# A nanobody against an AAA-ATPase-like domain-containing protein

The target, an AAA-ATPase-like domain-containing protein from Erysipelotrichales: MKRLPIGIEDFKELIEKEYYYVDKTMFIKNVLEEKVVLYTRPHRFGKTLNMSTLYYFFSIKQKENAYLFNGLNIMKRRDAVEHLNKYPVIMISLKEMKQTTFEKQLEMYSVFIRDIIRRNQELLESEQINAIDKELLTAYYMGTKNEVSLQTALKFLCECLQQHYHQNVILLIDE

The starting nanobody, numbered sequentially along its chain: EVQLVESGGGLVQAGGSLRLSCVASGIEELEGLQAWYRQPPGNERDWVATISDYGTSYADSVKGRFTVSRDNAKNTLYLQMNSLEPEDTATYYCWDNGYSIWGQGTLVTVSS

This is the structural model for those sequences.
Amino acid sequence: MKRLPIGIEDFKELIEKEYYYVDKTMFIKNVLEEKVVLYTRPHRFGKTLNMSTLYYFFSIKQKENAYLFNGLNIMKRRDAVEHLNKYPVIMISLKEMKQTTFEKQLEMYSVFIRDIIRRNQELLESEQINAIDKELLTAYYMGTKNEVSLQTALKFLCECLQQHYHQNVILLIDE
Amino acid sequence: EVQLVESGGGLVQAGGSLRLSCVASGIEELEGLQAWYRQPPGNERDWVATISDYGTSYADSVKGRFTVSRDNAKNTLYLQMNSLEPEDTATYYCWDNGYSIWGQGTLVTVSS
Repeated sequence: MKRLPIGIEDFKELIEKEYYYVDKTMFIKNVLEEKVVLYTRPHRFGKTLNMSTLYYFFSIKQKENAYLFNGLNIMKRRDAVEHLNKYPVIMISLKEMKQTTFEKQLEMYSVFIRDIIRRNQELLESEQINAIDKELLTAYYMGTKNEVSLQTALKFLCECLQQHYHQNVILLIDE
Repeated sequence: EVQLVESGGGLVQAGGSLRLSCVASGIEELEGLQAWYRQPPGNERDWVATISDYGTSYADSVKGRFTVSRDNAKNTLYLQMNSLEPEDTATYYCWDNGYSIWGQGTLVTVSS
């Protein structure tokens, strides 16, 4: 009998270690009808697991992990399968960005922005992105530009991803 | 241009066997995940079987009767269908996740 996934927040780990899993992957179809999904209330298995599941399903960078969905209900639908591994995905947690001082808040924004760029380094050399935008990406990555608006930085990063991949960006926000 | 072409469909009596092929062209090697789907007349396309580097899986309705395999040297995906039943009648499609493409389909008709 399979173990309960207590404290398991990674979809790949849950599937590969054969934890007990109730196949609720049809929730992914609801996400396809929206461009941004906010998860504020986790179910029994937690919203972090749902975010991980969405990342593996949608991310164009996770094609080698598509087998994780074998035999699951979402794979039965043609209109869902056509979206498998098709999109650039950004995952963010807003609750961890609150800080007690303005200076610490700016430091956290810089860390977060750099982390997104580090996970998407193909943008830094993309022939699909103009030279001015690549210079700005590099400035963020090297820490020579501070950003006071996370929304402005995310919009810029989504635009760069859309230019590079020619796809809408899926933004997974954990509040 | 990457293309998938299914073949091997036809008319078969219940209890019979059939082997479908899906040949990929425009690529050097099939990698990652491929799958077979089927669309019964007047119905939506349903999942049949998946193959990847990590194994295979099957819809409950075909377990023990169908076997998916691939030959990377020939860039070909196969579906061996045994003990066919009239409800297996459908157009069968192959899917490649790497290029996000479908084949055009091959019709299988199982008569009683």

All structures and binding effects described here are computed predictions, not measurements.

## Across the CDR loops

The first variant, L33->I in the nanobody's CDR1, is predicted to destabilize the complex. Isoleucine keeps the hydrophobic bulk but branches nearer the backbone. Neither the variant nor the starting sequence docks convincingly, so no contact can be blamed, and the start remains the working design.

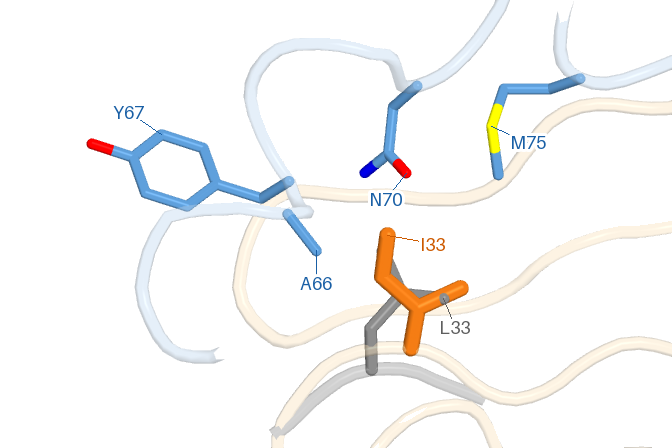
L33->I near the target's A66, Y67, N70 and M75, with the old side chain gray, the new one orange and target residues blue. These views use one predicted model apiece and draw its polar contacts as dashes; the text follows the consensus of the predictions, so the two can differ.

In CDR2, T50->L is also predicted to destabilize the complex. A small hydroxyl-bearing side chain becomes larger and nonpolar, but the binding mode stays uncertain and the substitution is dropped.

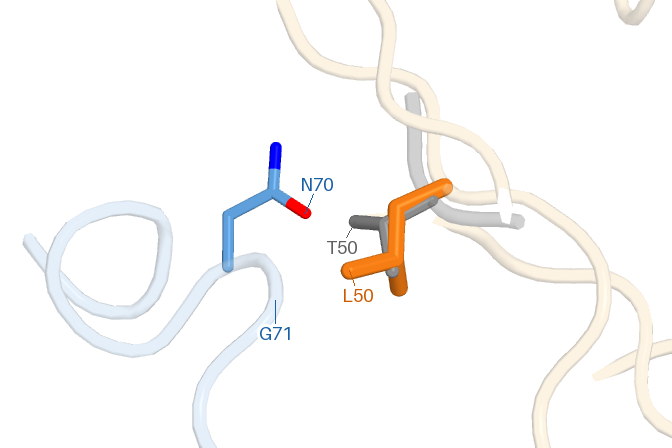
T50->L near the target's N70 and G71.

S100->E, in CDR3, has a destabilizing predicted effect. It adds length and negative charge without giving the nanobody a defined position on the target.

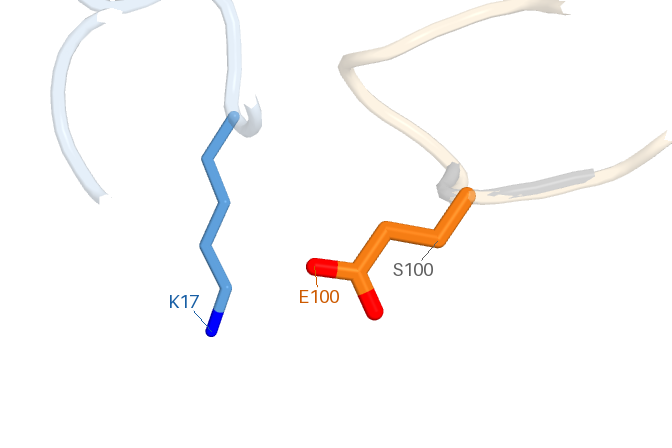
S100->E near the target's K17, with the old binder laid onto the new pose.

Changing all three loops with E29->S + Y54->K + N97->F + G98->W is predicted to destabilize the complex. CDR1 loses an acid, CDR2 gains a positive charge and CDR3 gains two aromatics. No reliable arrangement emerges, and the four effects cannot be separated.

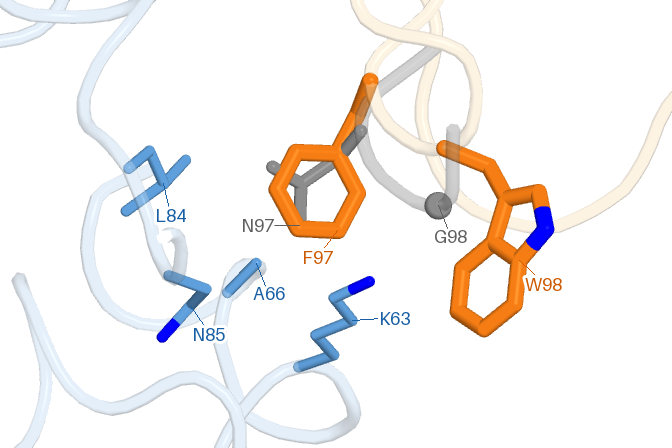
N97->F and G98->W near the target's K63, A66, L84 and N85.

For L33->Y + S57->P + N97->Y + S100->P, the prediction is again a less stable complex. The tyrosines add aromatic surface and the prolines constrain CDR2 and CDR3, yet the docking remains unresolved.

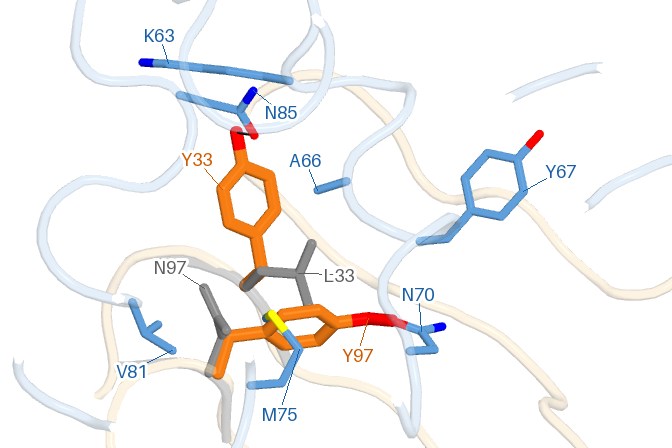
N97->Y and L33->Y near the target's K63, A66, Y67, M75 and N85, with the old binder laid onto the new pose.

Y54->M + W95->V + N97->D + G98->W is likewise expected to destabilize the complex. It removes aromatics from CDR2 and the base of CDR3, while placing an acid and a tryptophan further along CDR3. The model is too uncertain to show which change matters.

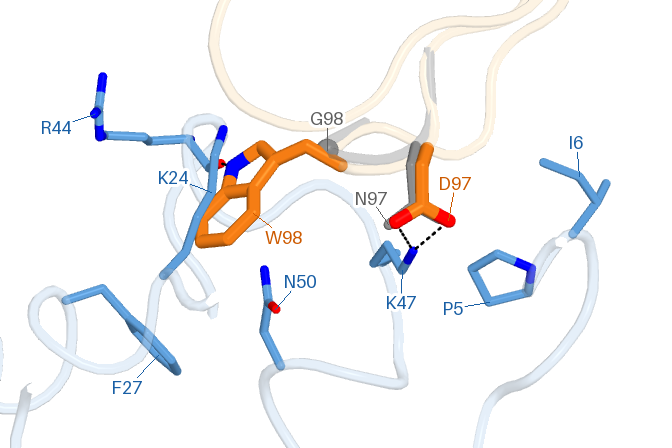
G98->W and N97->D near the target's K24, F27, R44 and K47, with the old binder laid onto the new pose.

## CDR3

S100->A is predicted to destabilize the complex. Only a hydroxyl is removed, and there are no dependable contacts before or after to explain the effect.

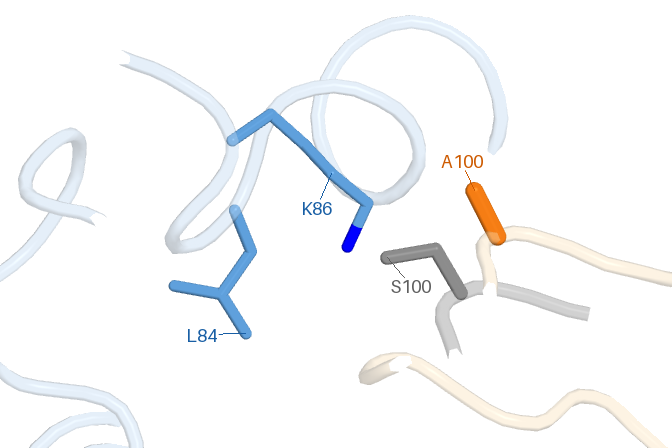
S100->A near the target's L84 and K86.

With W95->V alone, the complex is predicted to lose stability. A broad ring system shrinks to a small branched group, and the nanobody's placement is still in doubt. The working design remains the starting sequence.

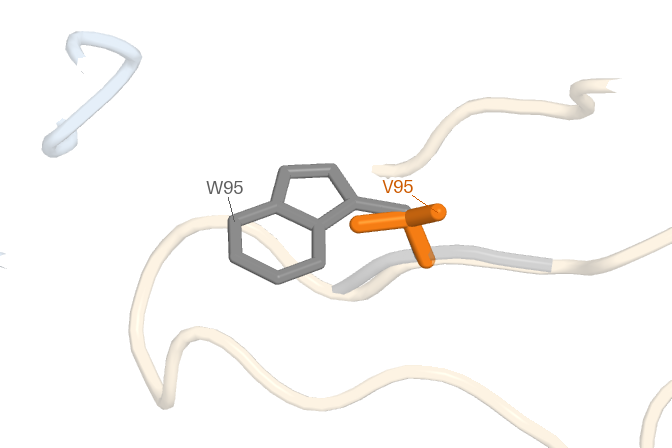
W95->V, with the old binder laid onto the new pose and no target residue close enough to draw.

G98->W on its own is predicted to stabilize the complex. Where the glycine design had no settled binding mode, W98 now lies against K63 and E64 in a target loop, and its backbone forms a hydrogen bond to K63. The indole probably offers a broad surface for the aliphatic parts of these long side chains, and replacing glycine may also stiffen CDR3. Both earlier variants containing W98 fared worse than the start, so its benefit depends on the accompanying residues. This variant becomes the working design.

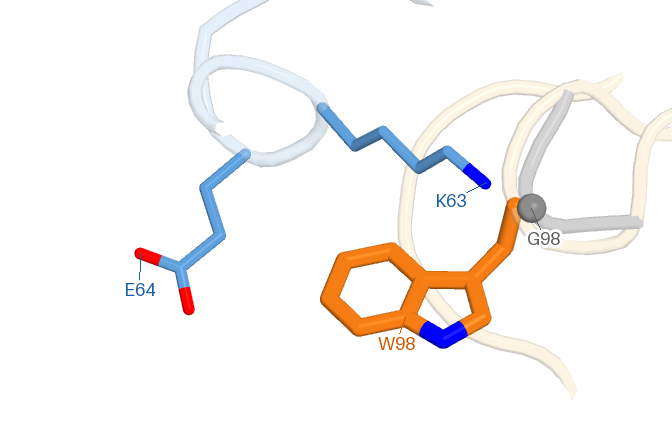
G98->W beside the target's K63 and E64.

## CDR2 and the target's Y67 and N70

Y54->D is predicted to destabilize the complex strongly. The nanobody's Y54 rests on Y67, in a target helix, whereas with aspartate the whole binding mode becomes uncertain. A short, negative side chain is probably a poor cover for that aromatic ring. The substitution is discarded.

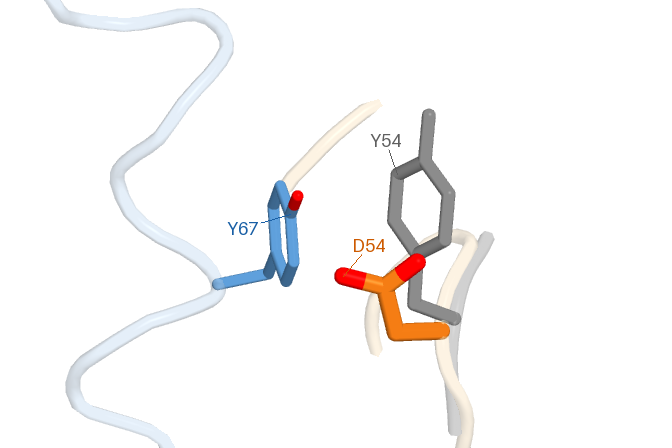
Y54->D beside the target's Y67, with the variant laid onto the earlier design's pose.

At the same position, Y54->K is predicted to stabilize the complex greatly. Lysine leans on the target's Y67 just as tyrosine did, while the nanobody's W95 loses contact with the target's M75, so the contacts alone do not explain the gain. Lysine's long aliphatic stem can cover a ring, and the contrast with aspartate suggests that positive charge suits this spot. K54, earlier part of an unsuccessful combination, now joins W98 in the working design.

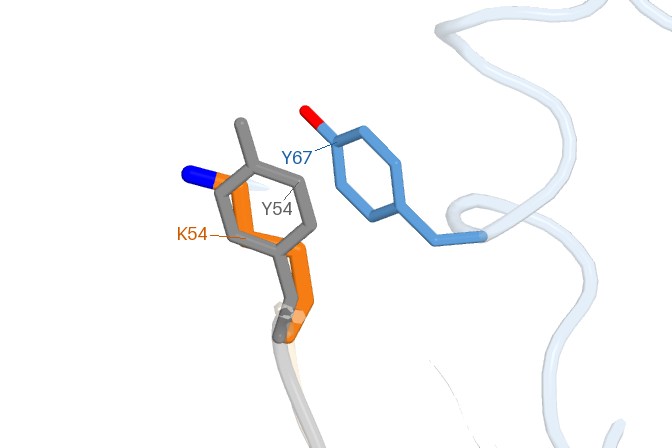
Y54->K beside the target's Y67.

A large destabilization is predicted for S52->G + G55->Y + S57->R + N97->T. In the working design, S52 grazes the target's Y67 and N70, and G55 grazes N70. S57 sits against N70 and hydrogen-bonds to the target's G71 backbone, while N97, in CDR3, touches the target's L84 and hydrogen-bonds to N85. The variant has no credible docking. Crowding by tyrosine and arginine near N70 is one possible cause and disruption at position 97 another, but neither is isolated.

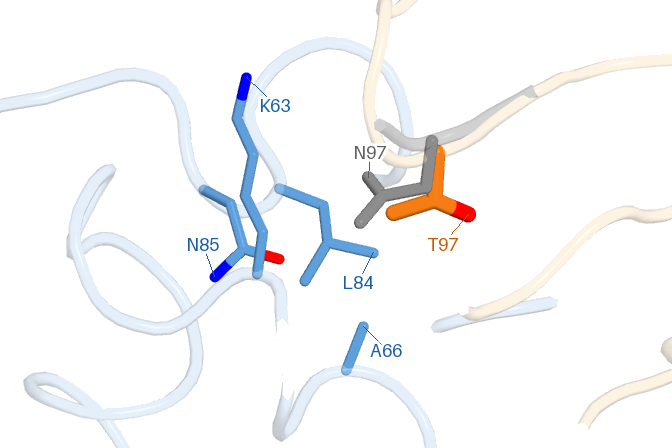
N97->T near the target's K63, A66, L84 and N85, with the variant laid onto the earlier design's pose.

By itself, S52->Y is predicted to destabilize the complex severely. The serine's light contact with the target's Y67 and N70 gives way to an ill-defined binding mode. The likely inference is that there is too little room here for an aromatic ring, and S52 stays.

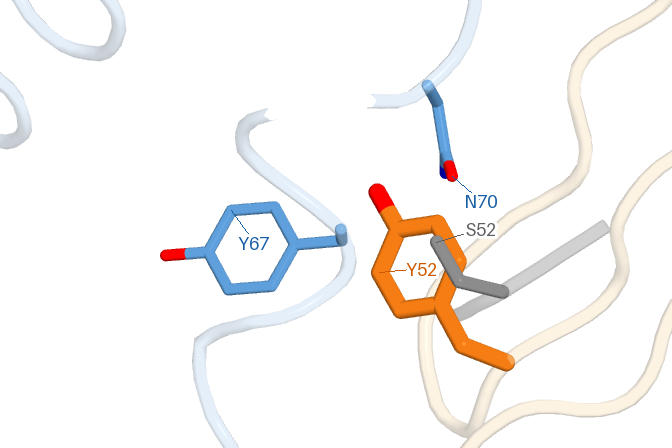
S52->Y near the target's Y67 and N70.

## CDR2 and its neighboring loops

E31->K + Q34->N + S57->A + Y99->H is predicted to stabilize the complex. Positions 31 and 34 in CDR1 and 99 in CDR3 make no persistent contact with the target, before or after. A57 keeps serine's contact with the target's N70 but gives up the hydrogen bond to the G71 backbone. The contacts therefore do not account for the improvement, which could reflect loop shape or overall charge. All four substitutions enter the working design, with none individually credited.

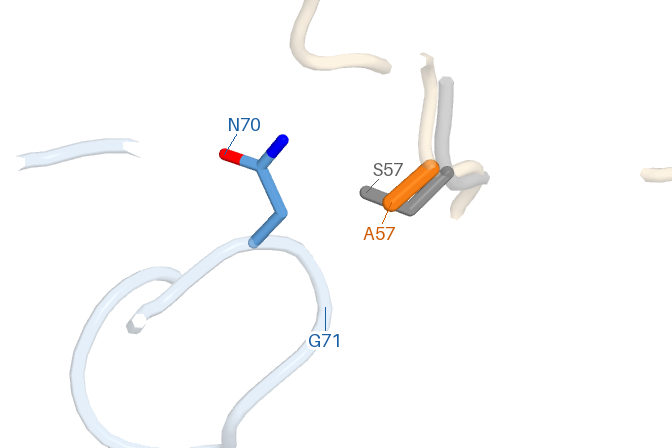
S57->A beside the target's N70 and G71.

The reversion A57->S leaves predicted stability essentially unchanged. Serine only brushes the target's N70 and G71, without regaining its hydrogen bond, and the nanobody's T50 loses contact with N70. Either small residue seems acceptable, which suggests that the previous gain owes more to the other three substitutions. A57 is retained.

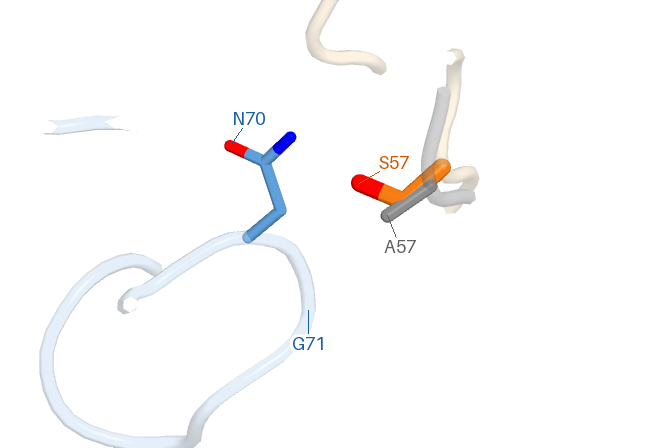
A57->S beside the target's N70 and G71.

S52->A is predicted to be about neutral. Alanine sits more fully against the target's Y67 than serine did. The nanobody's K54 gains a salt bridge to the target's E16 and a hydrogen bond to Y67, and the G55 backbone gains a hydrogen bond to the target's N70. These additions bring no clear net benefit, so S52 is kept. Still, the result fits a size limit at position 52, and the nearby E16 offers a possible reason why position 54 favors lysine over aspartate.

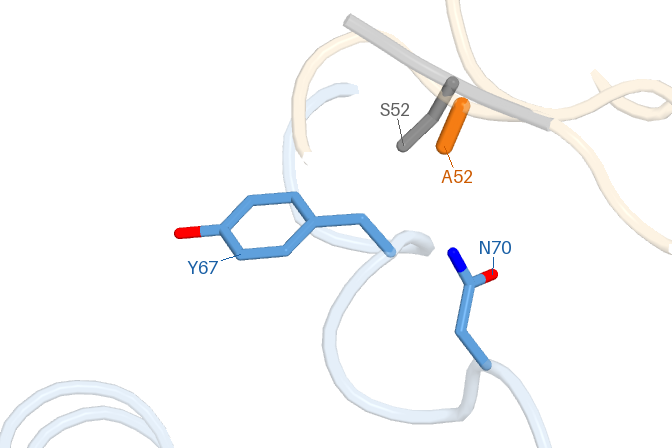
S52->A beside the target's Y67 and N70.

G55->E + N97->G + W98->M + S100->E is predicted to destabilize the complex sharply. E55 makes a backbone hydrogen bond to the target's N70, which glycine only grazed, and E100 trades serine's faint contact with the target's K86 for a salt bridge to K63. However, G97 loses asparagine's contacts with the target's L84 and N85, and M98 still touches K63 but loses both the hydrogen bond to it and the contact with E64.

The changes spread further. The nanobody's L33 shifts from the target's M75 to N70, W95 leaves E82 and picks up M75 and L84, and W102 loses its hydrogen bond to E82. The new polar contacts apparently cannot offset a loosened CDR3, although no single substitution can be blamed. The working design stands.

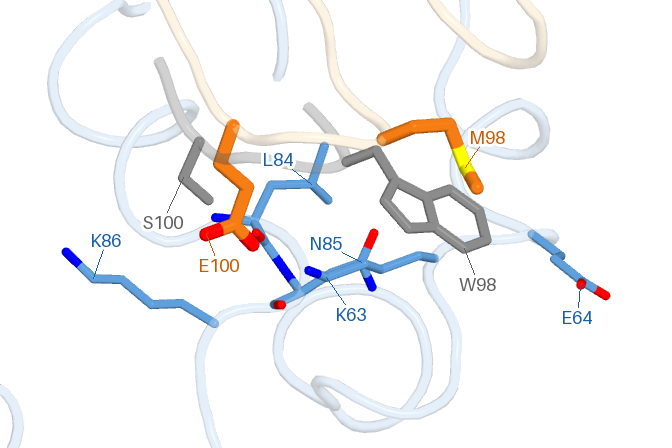
W98->M and S100->E near the target's K63, E64, L84, N85 and K86.

## The interface as a whole

The best design carries E31->K + Q34->N + Y54->K + S57->A + G98->W + Y99->H. It is predicted to form a far more stable complex than the start, with an interface modelled at moderate confidence.

Its sequence: EVQLVESGGGLVQAGGSLRLSCVASGIEELKGLNAWYRQPPGNERDWVATISDKGTAYADSVKGRFTVSRDNAKNTLYLQMNSLEPEDTATYYCWDNWHSIWGQGTLVTVSS

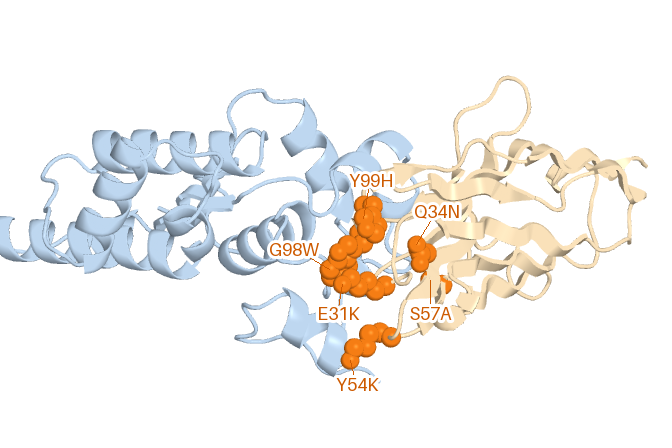
The whole final complex, with the target pale blue, the binder pale orange and side chains that differ from the start as orange spheres.

In CDR3, the predictions favor a large aromatic at position 98 against the target's K63 and E64. They also support keeping N97, whose amide hydrogen-bonds to the target's N85 beside L84, and W95, which covers the target's V81 and E82. In CDR2 they favor a long, positive side chain at 54 over the target's Y67, and serine or alanine at 52 and 57. T50 lies against the target's N70, and L33, in CDR1, supplies hydrophobic contact with the target's A66 and M75.

The framework also carries part of the modelled interface, though no variant tests it. Y37 touches the target's V81 and hydrogen-bonds to the M75 backbone, and W47 lies on the target's G71 and K76. W102 covers the target's R78, V81 and E82 and hydrogen-bonds to E82. R45 also contacts the target's R78, despite their like charges.

The predictions disfavor aspartate at 54, a bulky ring at 52, and combinations that sacrifice the contacts of N97 and W98, even when a new salt bridge forms in return.